# Substitutions in a minibinder against a Eubacteriales GP-PDE domain-containing protein

Target sequence: MKNILNIAHRGDSGDFPENTMIAFKKALENGADGIELDVQLSKDLELVVIHDETLDRTTDGLGYVKDYTYEELLKFDAGYKFSKEFKGESIPKLEDVLKLFVNNDFILNIELKNSIINYEGLEEKVYKLIEKYNLEDRVIVSSFNHYSIKKCMSINNKVKVGALVDSCIFEPQDYIKSIGADCYHPEFNSLNKEVVKKLKDKKIKINTYTVNKEKDLKNMIDLEVDMIITNYPKKLKELLEM

Starting binder: MMTQEELIRKLGFAHLSHHELEDDLERRMRRIERLNEGGDSEEGRRRREGRNPDDDEIEQLYRLFMAQQ

Backbone model:
């Protein structure tokens, strides 16, 4: 019996525009156990939900997110570039997404986008919202910036943290233990049975990303990881039920 | 006819890794392929009216990307 969490990467992003309210709502409606999303700061220090440092790939805007106020960001369309039928979707603010989690037991993975741009105060602002909505036991905060992960632990140790890694690091169980993080968030190709065993022996949770192809989903299920972050939560749900 | 690199820049994909680009193109192609169903039927023509201006460029980039696999 496999107790693997089905987490929708940027929402149900296989079928809906990534990091939008509709993608989040559809993920939860379609049987995901939770969602993963990306947060940055606007020019006026509002917490906004978008993956890239720039607007160009997912919106009709150009340039850096950090150079626009939230009021300005709200005017950009975040759905049309994915598909015409999603015209009118906006860049969400984090607080509006958190409201989706108030009266249920869904899991939320918040990635801090602070490995390229230094967003001063990002951790504190995110944690203040987590605490405001009493979500400490349902949120995992992750980042590729492991100094930020250490900082998060000092702000509120009730909130689990995850270290994101995009390479094959040597003896990851020793590294993760050394920084004290609860979770290891590896790119899925770095995992095998031997690595998974070493991580589990140290009681480190394994939350792997971004697993989309059926063969890779099956492989991660067979490895018995703790969480699979996928663009296709409906497909993963079907595979977990087999 | 735009090159793969020109399409990547125009579409805002320049900082995606190889795997990220493949995943993003596959997501978009799933949507586009659904719009193309029905062929020359009335239903098929109605679905294609839902295409974005970028969809031709996405299809072109996908073909170029897959040809290099």
């Amino acid at each position: 019996m496999k107790n693997i969490l089905n987490i929708a990467h940027r929402g149900d992003s296989g079928d809906f525009p990534e990091n939008t309210m509709i993608a989040f709502k559809k993920a939860l409606e379609n049987g995901a156990d939770g969602i993963e999303l990306d947060v940055q700061l606007s020019k006026d220090l509002e917490l906004v939900v978008i993956h890239d440092e720039t607007l160009d790939r997912t919106t009709d805007g150009l340039g850096y997110v950090k150079d626009y106020t939230y009021e300005e960001l709200l005017k950009f369309d975040a759905g049309y570039k994915f598909s015409k039928e999603f015209k009118g979707e906006s860049i969400p603010k984090l607080e509006d997404v958190l409201k989706l989690f108030v009266n249920n037991d869904f899991i939320l993975n918040i990635e801090l986008k602070n490995s390229i741009i230094n967003y001063e105060g990002l951790e504190e602002k995110v944690y203040k919202l987590i605490e405001k909505y009493n979500l400490e036991d349902r949120v995992i905060v992750s980042s590729f910036n492991h100094y930020s992960i250490k900082k998060c632990m000092s702000i509120n140790n009730k909130v689990k943290v995850g270290a994101l890694v995009d390479s094959c690091i040597f003896e990851p169980q020793d590294y993760i233990k050394s920084i004290g993080a609860d979770c290891y968030h590896p790119e899925f190709n770095s995992l095998n049975k031997e690595v998974v065993k070493k991580l589990k022996d140290k009681k480190i949770k394994i939350n792997t990303y971004t697993v989309n192809k059926e063969k890779d989903l099956k492989n991660m299920i067979d490895l018995e990881v703790d969480m699979i972050i996928t663009n296709y939560p409906k497909k993963l749900k079907e595979l977990l039920e087999m | 006819m735009m090159t793969q690199e020109e399409l990547i820049r125009k579409l805002g994909f320049a900082h995606l890794s190889h795997h990220e680009l493949e995943d993003d193109l596959e997501r978009r192609m799933r949507r586009i392929e659904r719009l193309n169903e029905g062929g020359d039927s009335e239903e098929g023509r109605r679905r294609r009216e839902g295409r974005n201006p970028d969809d031709d460029e996405i299809e072109q980039l996908y073909r170029l990307f897959m040809a290099q696999q």

All structures and outcomes here come from computational prediction, and real binding may differ.

## Trial 1: G38D and N52V

Swap in G38D and N52V and the predicted result is a weaker binder. Binder loop residue N52 hydrogen-bonds to the target backbone at Y80, K81 and K84. Valine still rests against the target's S83 and K84, but its side chain cannot make those bonds, which may be costly in this setting. Position 38 has no steady target contact either way, though G38D could still contribute. The starting binder remains the parent sequence.

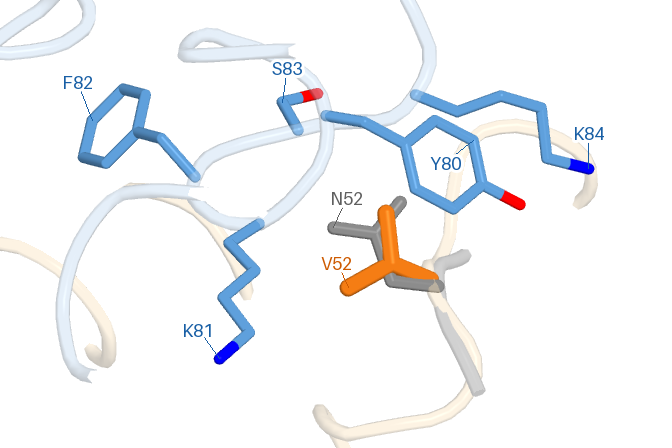
N52V beside target Y80, K81, S83 and K84, with the old side chain gray, the new one orange and target residues blue. In every panel, a dashed line is a polar contact in that particular model; some don't hold up in repeat predictions, and the text doesn't count them.

## Trial 2: R31H

With R31H, predicted binding stays about level. On binder helix 2, R31 hydrogen-bonds to target S83 and forms a salt bridge with E85. The shorter histidine instead lies against the target's D15 and F82 and bonds to the D15 backbone. One set of contacts seems to make up for the other, and the parent sequence is kept.

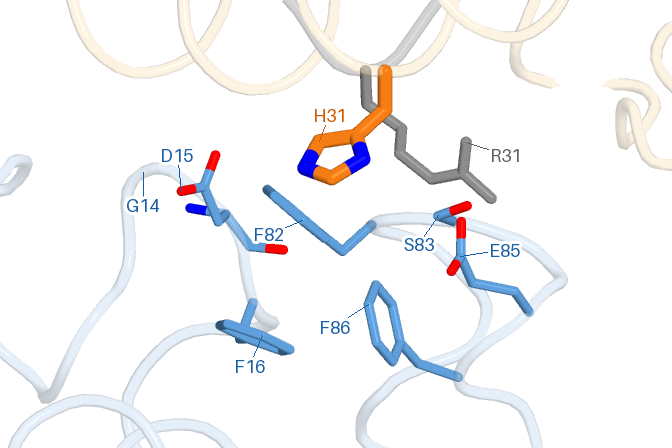
R31H with target D15, F82, S83 and E85.

## Trial 3: D24N

The D24N variant is expected to associate less readily than the parent sequence. D24, on binder helix 2, forms a salt bridge with target R57 while sitting near the similarly charged E18. Asparagine is about the same size and still hydrogen-bonds to R57, but it is neutral. The attraction to R57 apparently outweighs any repulsion from E18, and D24 stays.

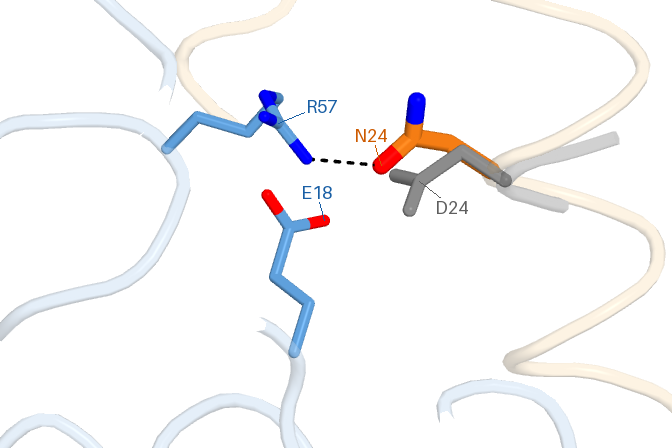
D24N with target E18 and R57.

## Trial 4: R30H, G50F and N52V

Put in R30H, G50F and N52V and the modelled binder ends up weaker. Binder residue 30 stays against target Y232, but its salt bridge to D15 becomes a hydrogen bond. On helix 3, F50 adds packing on the target's K84 and E85 and a backbone bond to K84, while V52 again gives up asparagine's hydrogen bonds. The lost polar contacts may outweigh the new packing, but no single substitution can be blamed. None is kept.

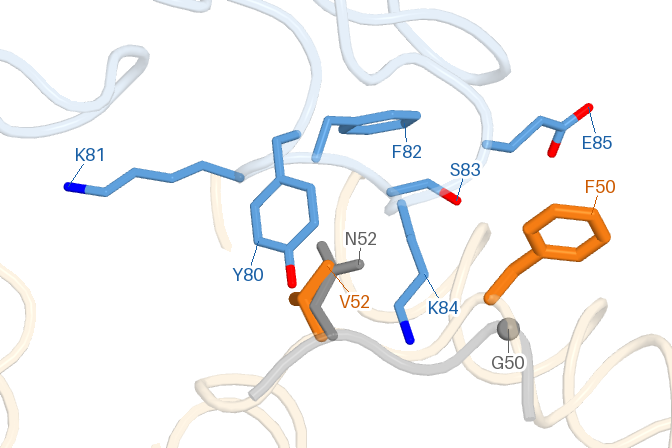
G50F and N52V along target Y80 through E85.

## Trial 5: E22W and E26M

With E22W and E26M, predicted binding falls sharply. On binder helix 2, E22 forms a salt bridge with target K213, and E26 grazes K213 and Y232. Replacing both acids with large hydrophobic residues plausibly leaves that lysine without a partner. The variant cannot be placed reliably on the target, so its contacts are unknown. Both glutamates stay.

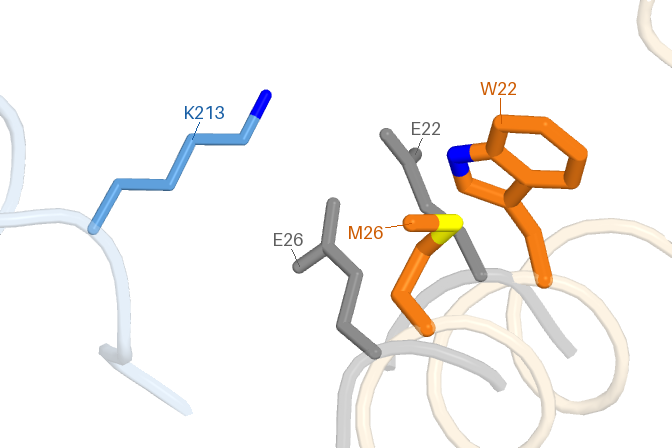
E22W and E26M with target K213.

## Trial 6: R34M and E49N

The R34M and E49N variant is predicted to associate about as readily as the parent sequence. Binder residue 34, on helix 2, loses its salt bridge with target D15, and residue 49, on helix 3, loses its backbone hydrogen bond to target K84. Either these contacts matter little or new packing of binder R31 on target F82 offsets them. The parent sequence is unchanged.

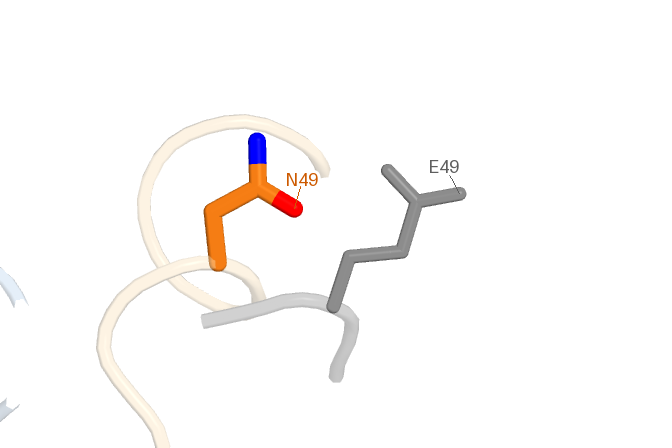
E49N, with no target residue close enough to draw.

## Trial 7: R31T

Swap in R31T and the binder is expected to bind much like the parent sequence. Threonine still touches target S83, but lacks arginine's hydrogen bond there and its salt bridge to E85. Together with R31H, this suggests that binder position 31 does not need a positive charge. R31T is not carried forward.

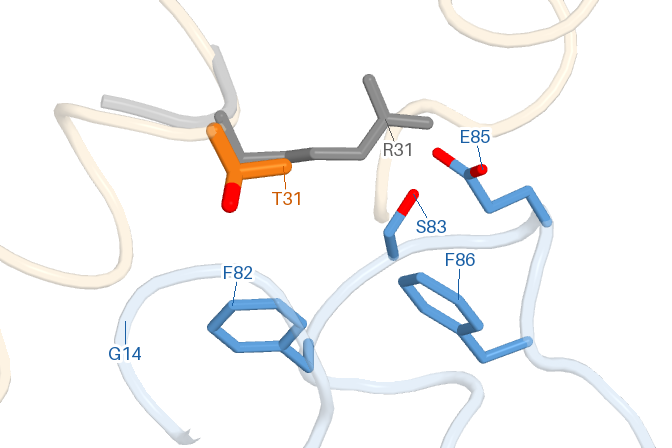
R31T with target F82, S83 and E85.

## Trial 8: D24N and N52W

Computed binding drops steeply with D24N and N52W. No trustworthy bound structure emerges, so the explanation is inference. D24N removes the charge facing target R57 and is already unfavorable alone. Tryptophan may add to the damage by crowding the target backbone around Y80 to K84, where the small asparagine fits. Neither is kept.

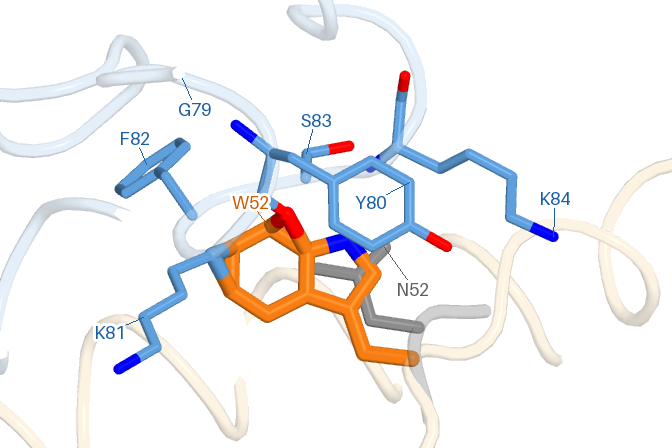
N52W beside target G79 through K84.

## Trial 9: G50Q

The G50Q variant is predicted to associate more readily than the parent sequence. Binder residue 50 only brushes target K84 before and after, while binder R31 trades its hydrogen bond to target S83 for packing on F82. These contacts do not clearly explain the gain. Glutamine favors helices more than glycine does, so it may steady helix 3. This variant becomes the parent sequence.

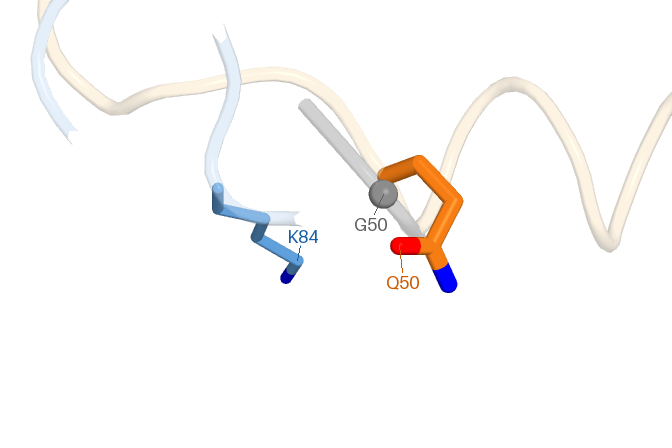
G50Q with target K84.

## Trial 10: F13M and D24E

Add F13M and D24E and the predicted result is a stronger binder. In a binder loop, methionine takes over phenylalanine's packing on target R57. E24 keeps the salt bridge to that arginine and remains near target E18. Binder R28 gains contact with target F82 and no longer sits close to the positive R57. The longer acid and flexible methionine may fit around R57 better, though their shares cannot be separated. Both join the parent sequence.

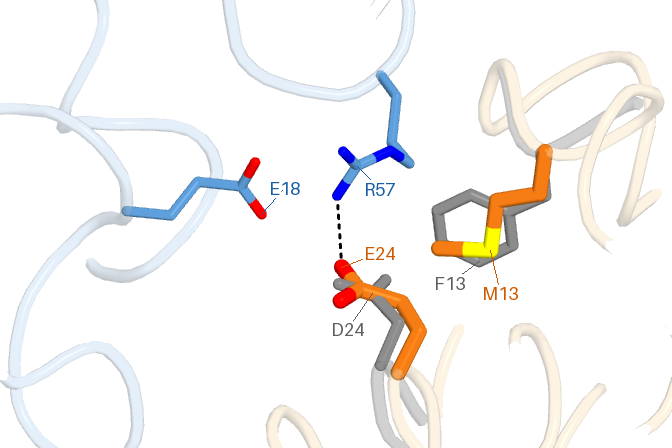
F13M and D24E with target E18 and R57.

## Trial 11: E22M

With E22M, predicted binding goes down. In this parent sequence, binder E22 only skims target K213, and methionine makes no steady contact at all. So small a contact change explains little, but a longer-range attraction to the lysine may be lost, which would also fit the E22W and E26M result. E22 stays.

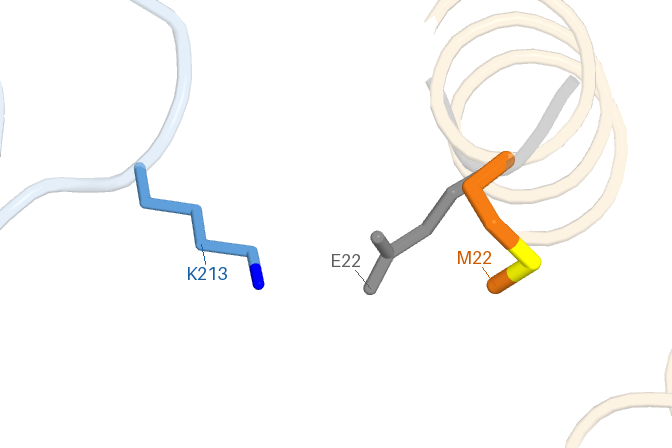
E22M with target K213.

## Trial 12: I8A and R31H

The I8A and R31H variant is expected to associate about as readily as the parent sequence. Position 8, on binder helix 1, has no steady target contact as either residue. H31 preserves arginine's packing on target F82 and S83 and its hydrogen bond to S83, losing only the E85 salt bridge. That bridge again looks dispensable. Neither substitution is carried forward.

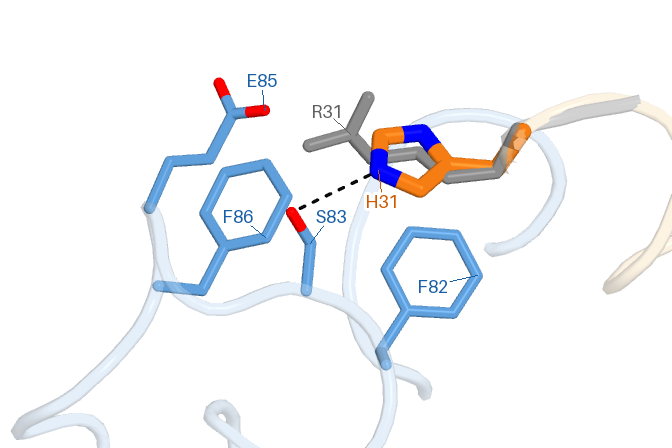
R31H with target F82, S83, E85 and F86.

## Trial 13: H15R and E24S

Swap in H15R and E24S and the modelled binder ends up far weaker. Binder loop residue H15 packs against and hydrogen-bonds to target D52, whereas arginine bonds to target Y64 instead. S24, short and neutral, hardly reaches target R57. Losing that salt bridge probably hurts, as with D24N, and leaving D52 may compound it. Both substitutions are dropped.

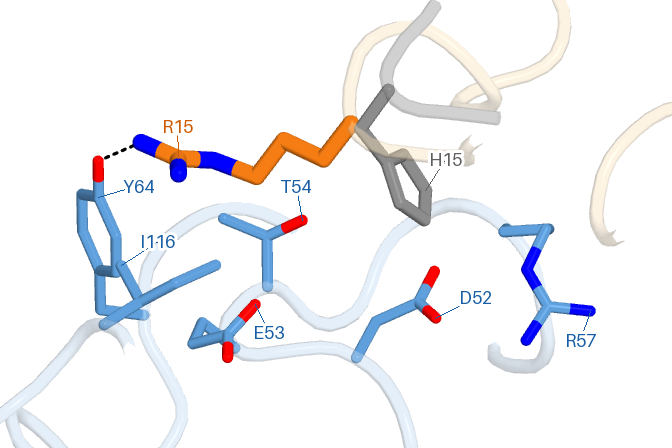
H15R with target D52, R57 and Y64.

## Trial 14: R30M, R31H and N52V

With R30M, R31H and N52V, predicted binding goes up. Binder M30 keeps the packing on target Y232 but gives up polar contacts with G14 and D15. H31 stays against target F82 and S83, without arginine's bonds to S83 and E85. V52 nestles against the target's Y80, S83 and K84, and binder Q50 gains a backbone hydrogen bond to S83.

Why might valine work here after appearing in two weaker variants? In this parent sequence, N52 bonds only to the backbone of target Y80, so there may be less to lose. No substitution can take sole credit, and all three enter the parent sequence.

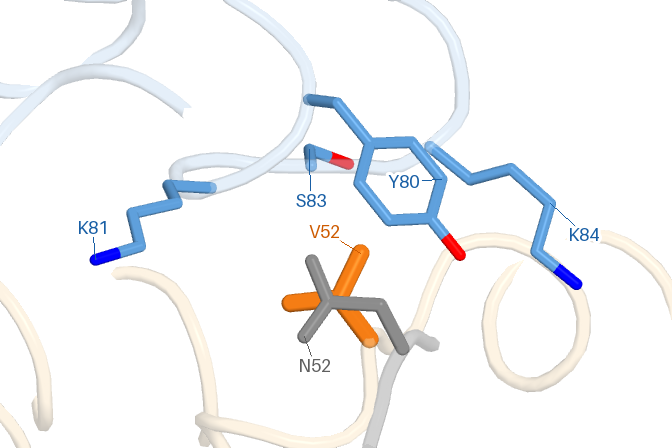
N52V with target Y80, K81, S83 and K84.

## Trial 15: P53V

The P53V variant is predicted to associate less readily than the parent sequence. P53, at the start of binder helix 4, rests against target Y80, while valine makes no steady contact. Proline's ring stacks well on aromatics and restrains the backbone, and either property could matter here. P53 stays.

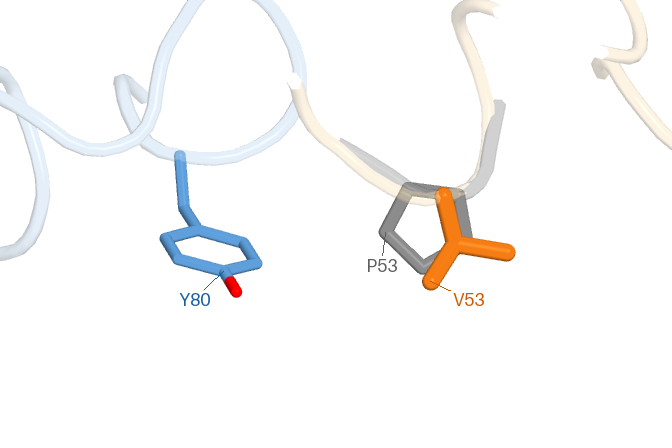
P53V with target Y80.

## Trial 16: M13L, M30N and H31R

Bring in M13L, M30N and H31R and the binder is expected to be much weaker. Binder L13 still packs on target R57, N30 replaces packing on target Y232 with a hydrogen bond, and R31 regains its bonds to target S83 and E85. Since arginine and histidine perform alike at 31 in earlier trials, suspicion falls on the lost Y232 packing or on leucine's branched shape, though neither is tested alone. None is kept.

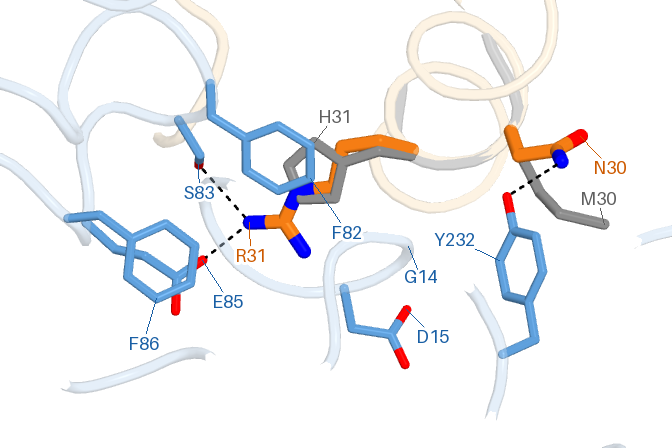
M30N and H31R with target F82, S83, E85 and Y232.

## What this target wants from a binder

The best design comes from trial 14 and carries F13M, D24E, R30M, R31H, G50Q and N52V. It is predicted to bind far better than the starting binder, with a confidently modelled interface.

Final binder: MMTQEELIRKLGMAHLSHHELEDELERRMMHIERLNEGGDSEEGRRRREQRVPDDDEIEQLYRLFMAQQ

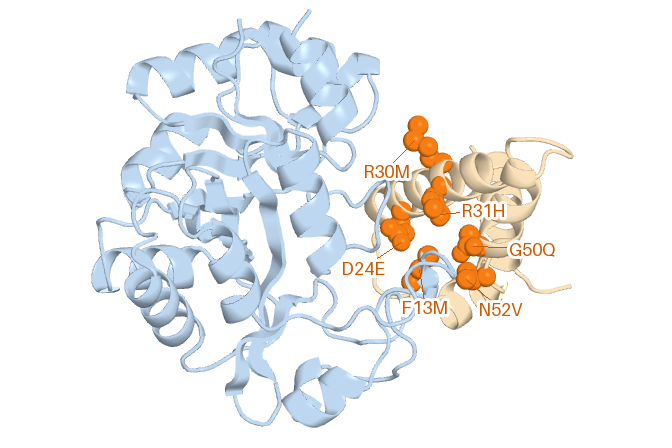
The final complex, with the target pale blue, the binder pale orange and side chains that differ from the start as orange spheres.

The predictions favor an acid at binder position 24 to pair with target R57, with M13 packing alongside and H15 bonding to target D52. They also favor keeping the acids near target K213, namely E22 and E26, the latter forming the salt bridge in the final design. Binder R27 pairs with target E18 and, like R28, lies against F82, though neither arginine is ever varied.

Elsewhere, the predictions lean toward close packing: a long side chain such as methionine at binder position 30 against target Y232, and proline at 53 against target Y80. Valine suits position 52 in the final combination, and glutamine is preferred to glycine at 50. Position 31 is tolerant, accepting arginine, histidine or threonine.

The main things to avoid, as modelled, are neutralizing position 24, making position 22 hydrophobic and replacing P53 with valine. Tryptophan at 52, arginine at 15 and asparagine at 30 are suspect too, but each appears only alongside other substitutions.